# Design review: a minibinder against a Bacillales CdiI immunity protein domain-containing protein

Target sequence: MYNSYDYLEELEDFLGGTFHQDIGSPEQALNEFINEVSKECLLSTIKDCEKFLNSNLTKQEKESFIQNNAEVYFPAIELTPLQWLNKLVQQMKEAVKTK

Starting 94-residue minibinder: SPKLRVIVRANVDEAPERIRGLVRRAIPLAQAIQRTDDPGARAAYADRIIDLIVPQLAKAGIEVGKEAVKLLDQGASDDGKLLILRFRARLPPN

In silico complex, binder last:
Amino acid sequence: MYNSYDYLEELEDFLGGTFHQDIGSPEQALNEFINEVSKECLLSTIKDCEKFLNSNLTKQEKESFIQNNAEVYFPAIELTPLQWLNKLVQQMKEAVKTK
Amino acid sequence: SPKLRVIVRANVDEAPERIRGLVRRAIPLAQAIQRTDDPGARAAYADRIIDLIVPQLAKAGIEVGKEAVKLLDQGASDDGKLLILRFRARLPPN
Repeated sequence: MYNSYDYLEELEDFLGGTFHQDIGSPEQALNEFINEVSKECLLSTIKDCEKFLNSNLTKQEKESFIQNNAEVYFPAIELTPLQWLNKLVQQMKEAVKTK
Repeated sequence: SPKLRVIVRANVDEAPERIRGLVRRAIPLAQAIQRTDDPGARAAYADRIIDLIVPQLAKAGIEVGKEAVKLLDQGASDDGKLLILRFRARLPPN
């Protein structure tokens, strides 16, 4: 049964599973995810990210969610958590075209 | 509750013996998912992969029921030698 908040659990698993404490860099971790997952999984991930970004959560709530679930030090990459997630979505959308 | 997130990346010919049975049995199921459009059949194949994961977790000392395990993604090479599984298990609180 689909829960109206199931996209949050999916996003937790994407962020926590991809951007964990043992990655080399966020960019490398994303490239590994894109290369290894099925096209269906990549499309579903994009969809869940977009549902989150378009949700009625406040900016502060969205940024806290990303910060709490991804092991990324955002000052080092000079992006806010929201800017970063939007960048990931664009990269995944581009990548899915050739998958 | 805490989650354990696991990626299995294994070539069946190189996998450690303790997981080689899992890898060998999961590969055709992952291939079947890739080849099947019917959502019910895909769900049934995924469920059978979870059936293989639960006892493997138990052998590693992680006692969880099937309902705690979620298959996040699965894939197998066409030659039937490489498996990639992504799953997570909800752990008991202590």

The site on this CdiI domain-containing protein was mostly helical and strongly acidic, and the binder faced it mainly with three strands. At one end, binder K3, R5, K70, R88 and R90 formed salt bridges with a cluster made of target E9, E10, E12 and D13, while binder L72 rested against that aspartate.

At the other end, binder R9, I84 and R86 gathered around target E36, and binder R42 reached from the second helix to target E40. Binder D73 lay against target V37 and C41 and hydrogen-bonded to target loop residue S38.

All structures and binding effects here were computed, and would need experiments to confirm them.

## R5Y/A68G

Predicted affinity for the target after R5Y/A68G improved greatly. On the binder's first strand, R5 had formed a salt bridge with target D13 and touched G16. Tyrosine hydrogen-bonded to D13 instead and lay across target D13, G16 and G17. Glycines leave a helix backbone exposed, which may suit a flat ring.

Binder R9 also gained a salt bridge to target E32, and binder R86 a contact with target F33. Binder loop position 68 made no lasting contact before or after, but its contribution was not separated from the tyrosine's. Both mutations were carried forward in the new running best.

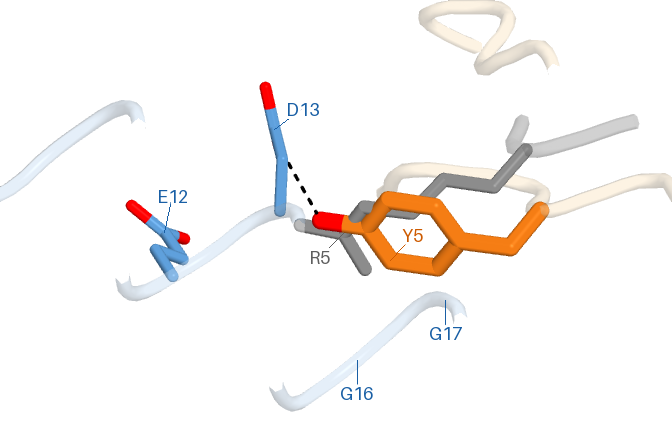
R5Y beside target E12, D13, G16 and G17, with the old side chain gray, the new one orange and target residues blue. Only one of the repeated predictions is pictured each time, with dashes for its possible hydrogen bonds; the text goes by what most predictions agree on, which may be fewer bonds.

## D73N/R86K

The binder received D73N/R86K, and the predicted outcome was a large decline in binding. On the second strand, asparagine lost the aspartate's hydrogen bonding to target S38 and only grazed E36 and V37. On the third, lysine left target F33, V37 and E36 for the backbone of G17. Keeping a positive charge at binder position 86 was thus not enough to preserve its contacts in this pair.

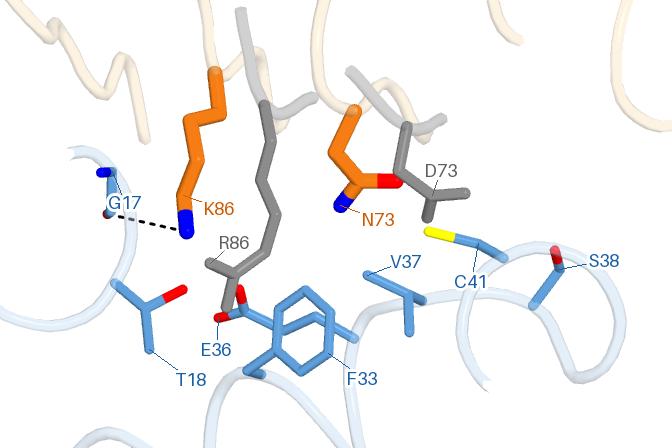
R86K and D73N with target G17, F33, E36, V37, S38 and C41.

## Y5Q/R86Q

For the Y5Q/R86Q variant, the interface was predicted to bind far worse, and no reliable pose emerged. Glutamine can hydrogen-bond, but it offers neither the ring that had covered target G16 and G17 nor the charge that had paired with target E36. Either loss could have mattered.

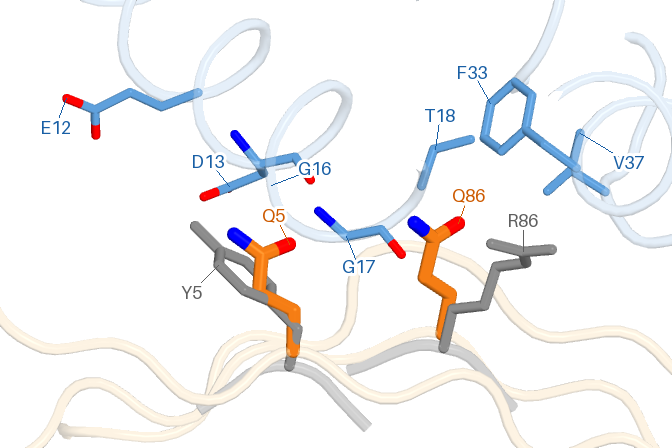
R86Q and Y5Q with target D13, G16, G17, F33 and V37.

## K70F/D73E

Computed affinity after K70F/D73E fell sharply, and the binder's placement became uncertain. Phenylalanine could not replace the lysine's salt bridges to target E10 and D13. Glutamate kept the charge at binder position 73, but its extra length may have fitted poorly beside target S38.

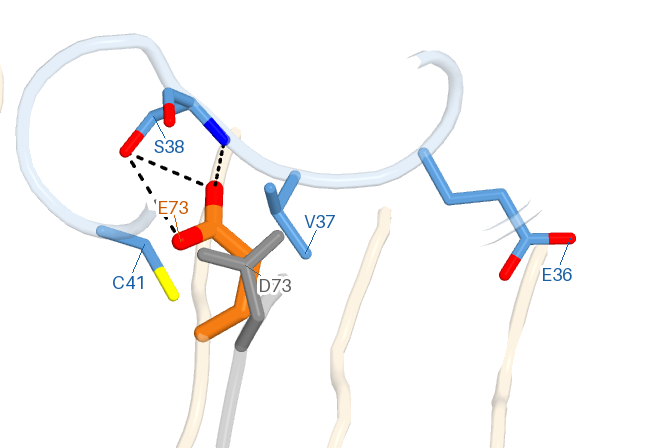
D73E beside target E36, V37, S38 and C41.

## Y5E/I84V

Y5E/I84V was introduced, and the modelled result was a steep decline in binding, without a dependable pose. Glutamate replaced the ring with a negative charge near target D13, where repulsion would be expected. Valine shortened the third-strand side chain that had leaned on target E36.

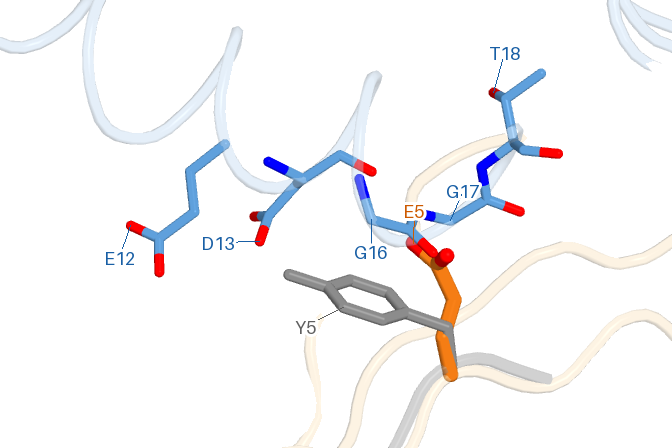
Y5E laid onto the earlier design's pose, near target E12, D13, G16 and G17.

## G21D/R25G/R48Q/N94Q

The G21D/R25G/R48Q/N94Q variant was predicted to bind better. Binder positions 21 and 25 lay in the first helix, 48 in the second and 94 at the chain's end. None held a consistent contact with the target before or after, so the contacts did not explain the gain. All four mutations joined R5Y/A68G in the running best.

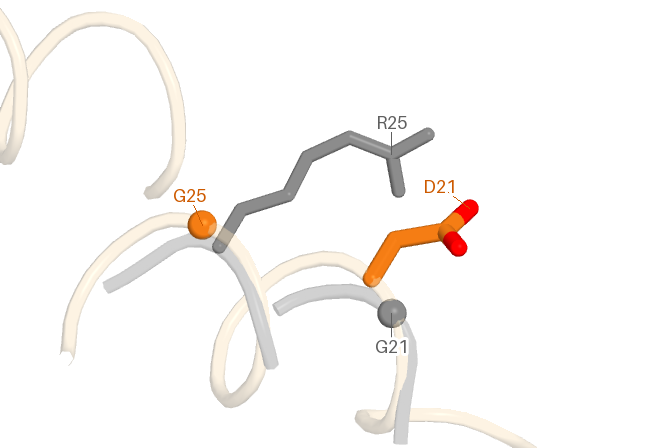
G21D and R25G, with no target residue close enough to be drawn.

## Y5P/K70R/L72D/R88Y

Expected affinity after Y5P/K70R/L72D/R88Y was greatly reduced, and the complex could not be modelled with confidence. Proline removed the ring and may have distorted the binder's first strand, while L72D put an acid where leucine had touched target D13. R88Y removed a charged partner of target E9, whereas K70R conserved charge. Their effects could not be separated.

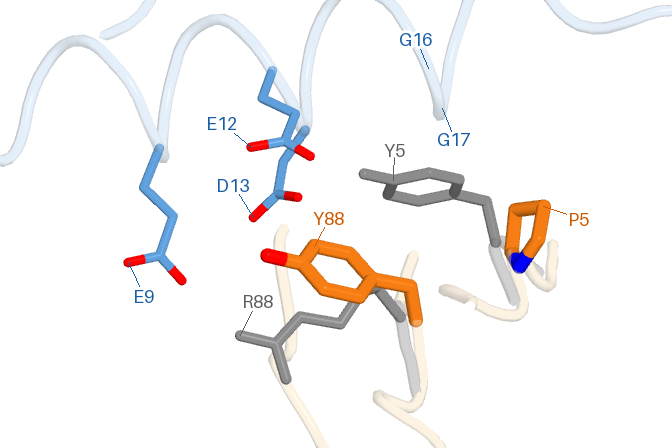
Y5P and R88Y laid onto the earlier design's pose, near target E9, D13, G16 and G17.

## K3D/Y5F/R42H/R90K

With K3D/Y5F/R42H/R90K, the computed outcome for binding was a large decline. Binder K3 had paired with target E12 and D13, and aspartate now placed a like charge beside D13. Phenylalanine kept the ring's packing but lacked its hydrogen bond. Binder H42 and K90 lost the salt bridges to target E40 and E9, respectively. Poorer charge matching was a plausible cause, despite a new bridge from binder R88 to target D13.

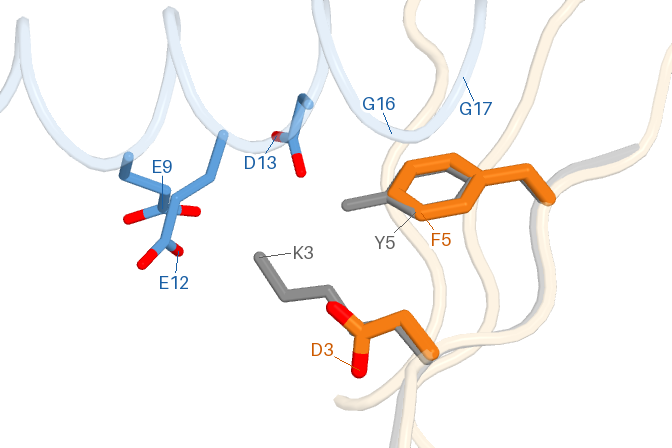
Y5F and K3D with target E9, E12, D13, G16 and G17.

## K3Y/I84V

For K3Y/I84V, the modelled interface bound much more weakly. Binder Y3 only brushed target E12, and the shorter V84 scarcely reached target E36. Binder R9 lost its bridge to target E32, although binder R88 gained one to target D13. No acid had been added, which suggested that lost contacts could be costly even without new repulsion.

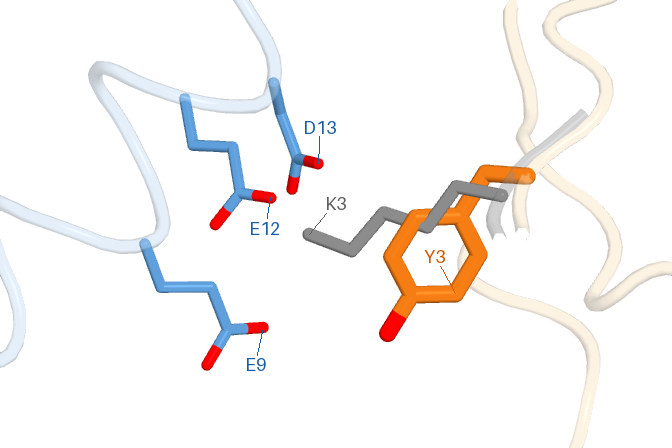
K3Y beside target E9, E12 and D13.

## K3E/Y5F/R86N/R88Q

Predicted affinity after K3E/Y5F/R86N/R88Q dropped steeply, leaving no trustworthy pose. The mutations reversed the charge facing target E12 and D13, neutralized partners of target E36 and E9, and removed the tyrosine hydroxyl. A much less positive binder face probably suited the acidic site poorly.

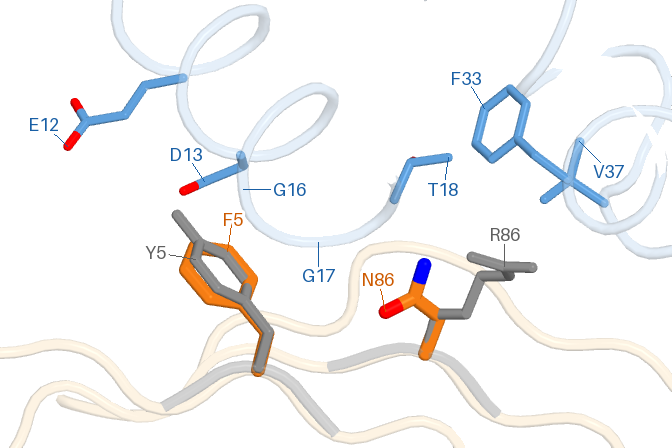
Y5F and R86N laid onto the earlier design's pose, near target D13, G17, F33 and V37.

## R9D/R42Y/K70I/L72Q

The binder was given R9D/R42Y/K70I/L72Q, and predicted binding declined greatly, with no clear bound arrangement. R9D put an acid where arginine had bridged target E32 and E36. R42Y and K70I removed positive charges from opposite ends of the interface, and L72Q made a neighbor of target D13 polar. Charge mismatch again seemed likely.

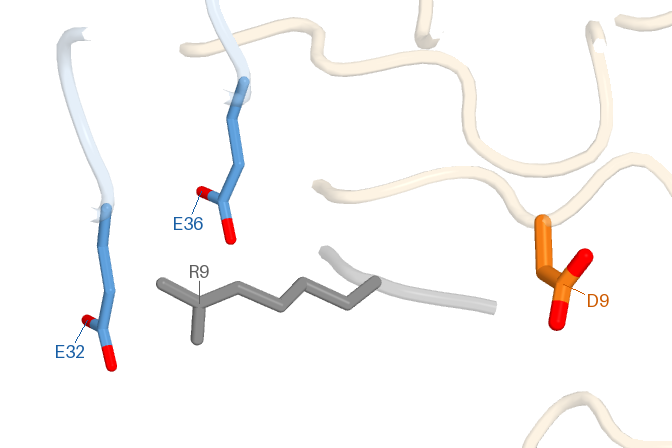
R9D laid onto the earlier design's pose, near target E32 and E36.

## R9A/L72P/D73N/R86Y

The R9A/L72P/D73N/R86Y variant was computed to bind far worse and could not be placed reliably. It lacked the arginines that had paired with target E36, as well as the aspartate that had engaged target S38. Proline, having no backbone amide hydrogen, may also have disrupted the binder's second strand.

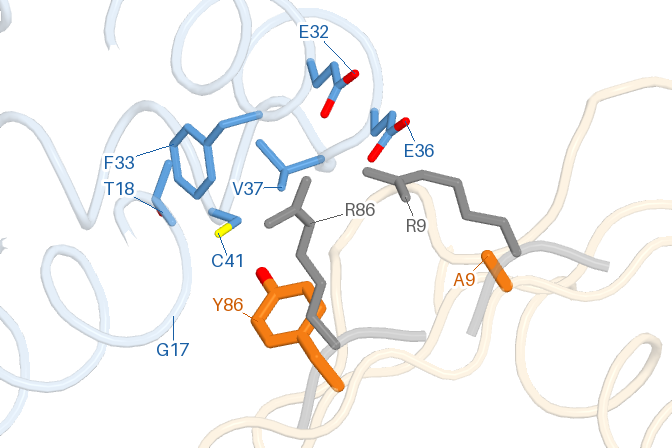
R86Y and R9A laid onto the earlier design's pose, near target E32, F33, E36 and V37.

## Y5F/I84V

Modelled affinity after Y5F/I84V was reduced. Phenylalanine still covered target D13, G16 and G17 but could not hydrogen-bond to D13, and valine lost steady contact with target E36. Binder R9 and R86 let go of target E32 and F33, respectively, while binder R88 gained a bridge to target D13.

The decline was milder than for Y5E/I84V, consistent with a ring suiting this spot better than an acid, though the two variants had different parents. Whether the missing hydroxyl or the shorter valine cost more remained unresolved.

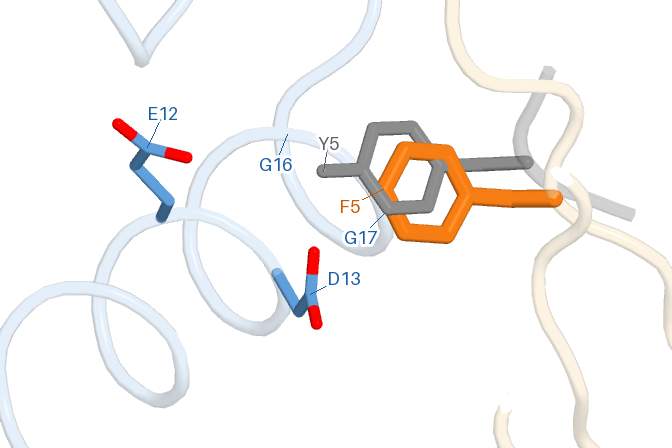
Y5F beside target E12, D13, G16 and G17.

## I7V/R9I/K70H/R90K

Introducing I7V/R9I/K70H/R90K brought a large predicted decline in binding and an uncertain pose. Binder I7 had only skimmed target G17, so it had little direct contact to lose. R9I removed the charge facing target E32 and E36, and K70H put a mostly neutral side chain by target E9, E10 and D13. R90K kept its charge but had less reach toward target E9.

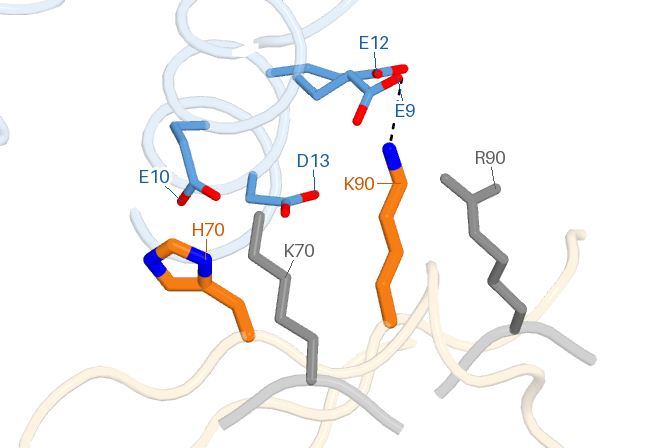
K70H and R90K with target E9, E10, E12 and D13.

## Y5F/K70R/R86E/R90E

For Y5F/K70R/R86E/R90E, the interface was expected to bind far worse, and no convincing complex was found. Glutamates replaced arginines that had paired with target E36 and E9, probably turning attraction into repulsion at both ends of the site. The more conservative Y5F and K70R may also have contributed.

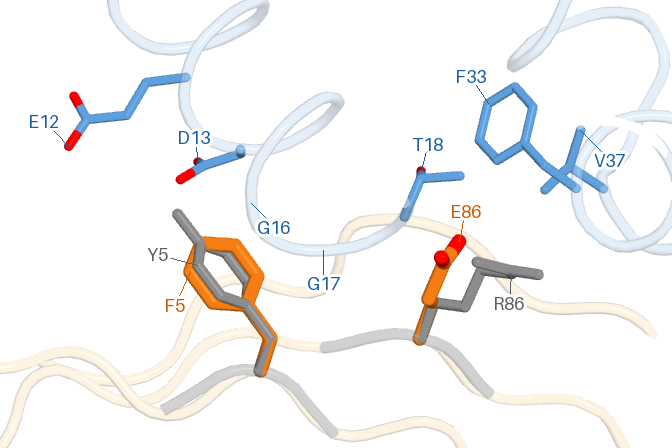
Y5F and R86E laid onto the earlier design's pose, near target D13, G17, F33 and V37.

## K3R/R9K/R86P/R88K

Computed affinity after K3R/R9K/R86P/R88K was much lower, with the binding mode unresolved. Proline removed the side chain that had met target F33, E36 and V37, and could have deformed the binder's third strand. The other swaps preserved charge but changed reach and hydrogen-bond geometry, so they could not be assumed harmless.

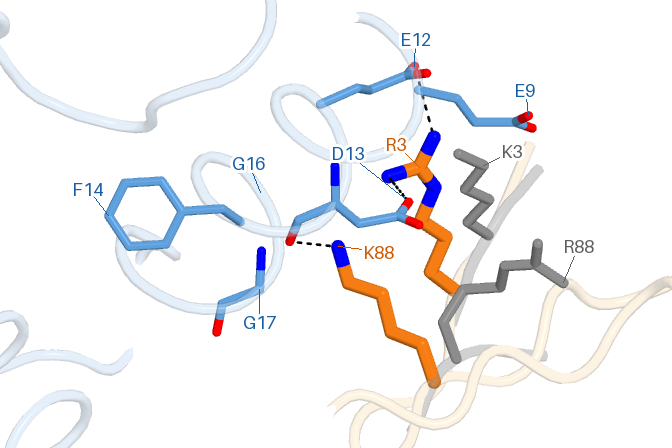
K3R and R88K with target E9, E12, D13, F14, G16 and G17.

## K3Y/Y5T

The binder's first strand received K3Y/Y5T, and the predicted outcome was a large loss of binding, without a credible pose. Threonine kept a hydroxyl but was probably too small to span target D13, G16 and G17. A tyrosine at binder position 3 did not make up for it, and removed the charge facing target E12 and D13.

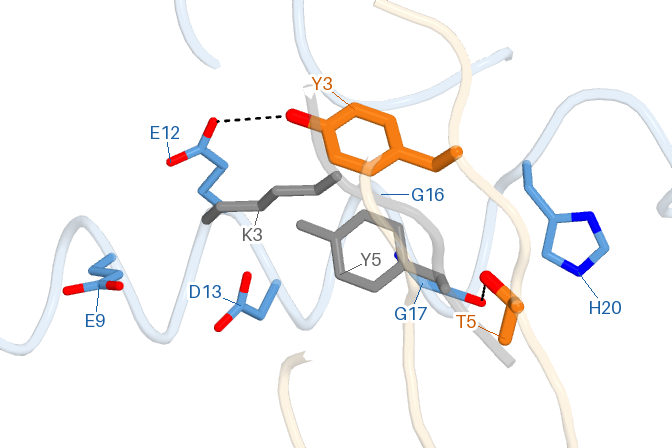
Y5T and K3Y with target E12, D13, G16, G17 and H20.

## K70S/R88A

The K70S/R88A variant was predicted to bind about as well as the running best. Binder position 70 gave up its salt bridges to target E9, E10 and D13, position 88 lost its bridge to target E9, and binder R86 left target F33.

The pose shifted, however. Binder S70 and K66 made hydrogen bonds involving backbone atoms with target N3, and binder A43 and A46 settled against target Y2. These new contacts may have offset the losses. The mutations were not carried forward.

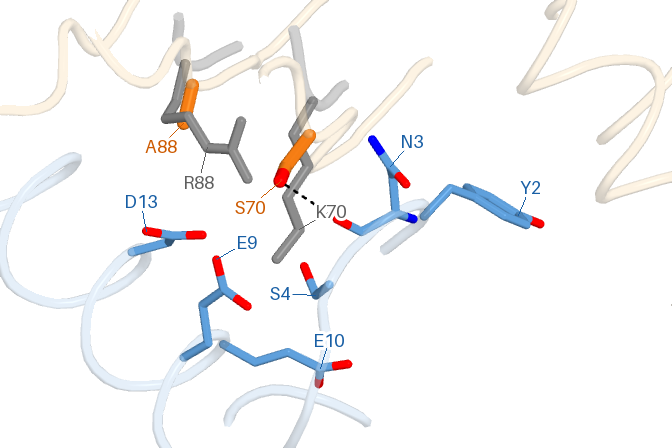
K70S and R88A with target Y2, N3, S4, E9, E10 and D13.

## R5Y/G21D/R25G/R48Q/A68G/N94Q

The best design overall combined R5Y/A68G with G21D/R25G/R48Q/N94Q. It had a confidently modelled interface and was predicted to bind far better than the starting design.

Final sequence: SPKLYVIVRANVDEAPERIRDLVRGAIPLAQAIQRTDDPGARAAYADQIIDLIVPQLAKAGIEVGKEGVKLLDQGASDDGKLLILRFRARLPPQ

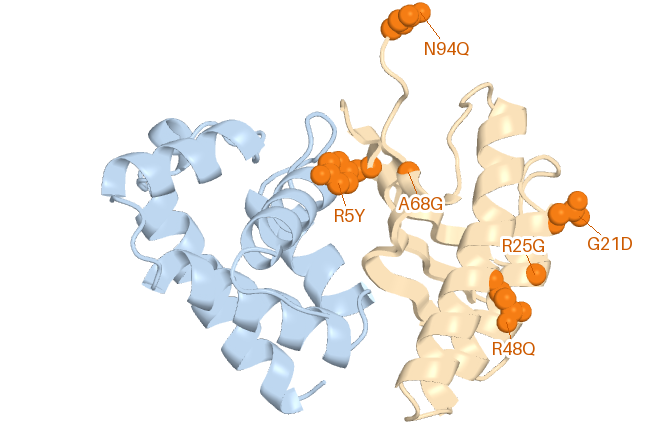
The final complex, with the target pale blue, the binder pale orange and side chains that differ from the start as orange spheres.

## What the predictions favored

The predictions favored a positively charged sheet with a tyrosine at binder position 5, its ring over target G16 and G17 and its hydroxyl available to target D13. Every variant replacing that tyrosine fared worse. Since no mutation was tried alone, all preferences for individual positions remained inferences.

Toward target E32 through C41, the favored binder had arginines at 9 and 86 for the acids and neighboring nonpolar surface, and isoleucine at 84 against target E36. It also had aspartate at 73 for target S38 and arginine at 42 for target E40.

Toward target E9 through D13, it had lysine at 3, arginine at 90 and nonpolar leucine at 72. Binder K70 and R88 also formed salt bridges there, but could be replaced together by small residues at little predicted cost when the pose shifted toward target Y2 and N3.

The predictions argued against acids at binder positions 3, 5, 9, 72, 86 and 90, prolines in the contacting strands, and shortening I84. They also gave no support for treating lysine and arginine as interchangeable: the favored side chains matched this target in reach and shape as well as charge.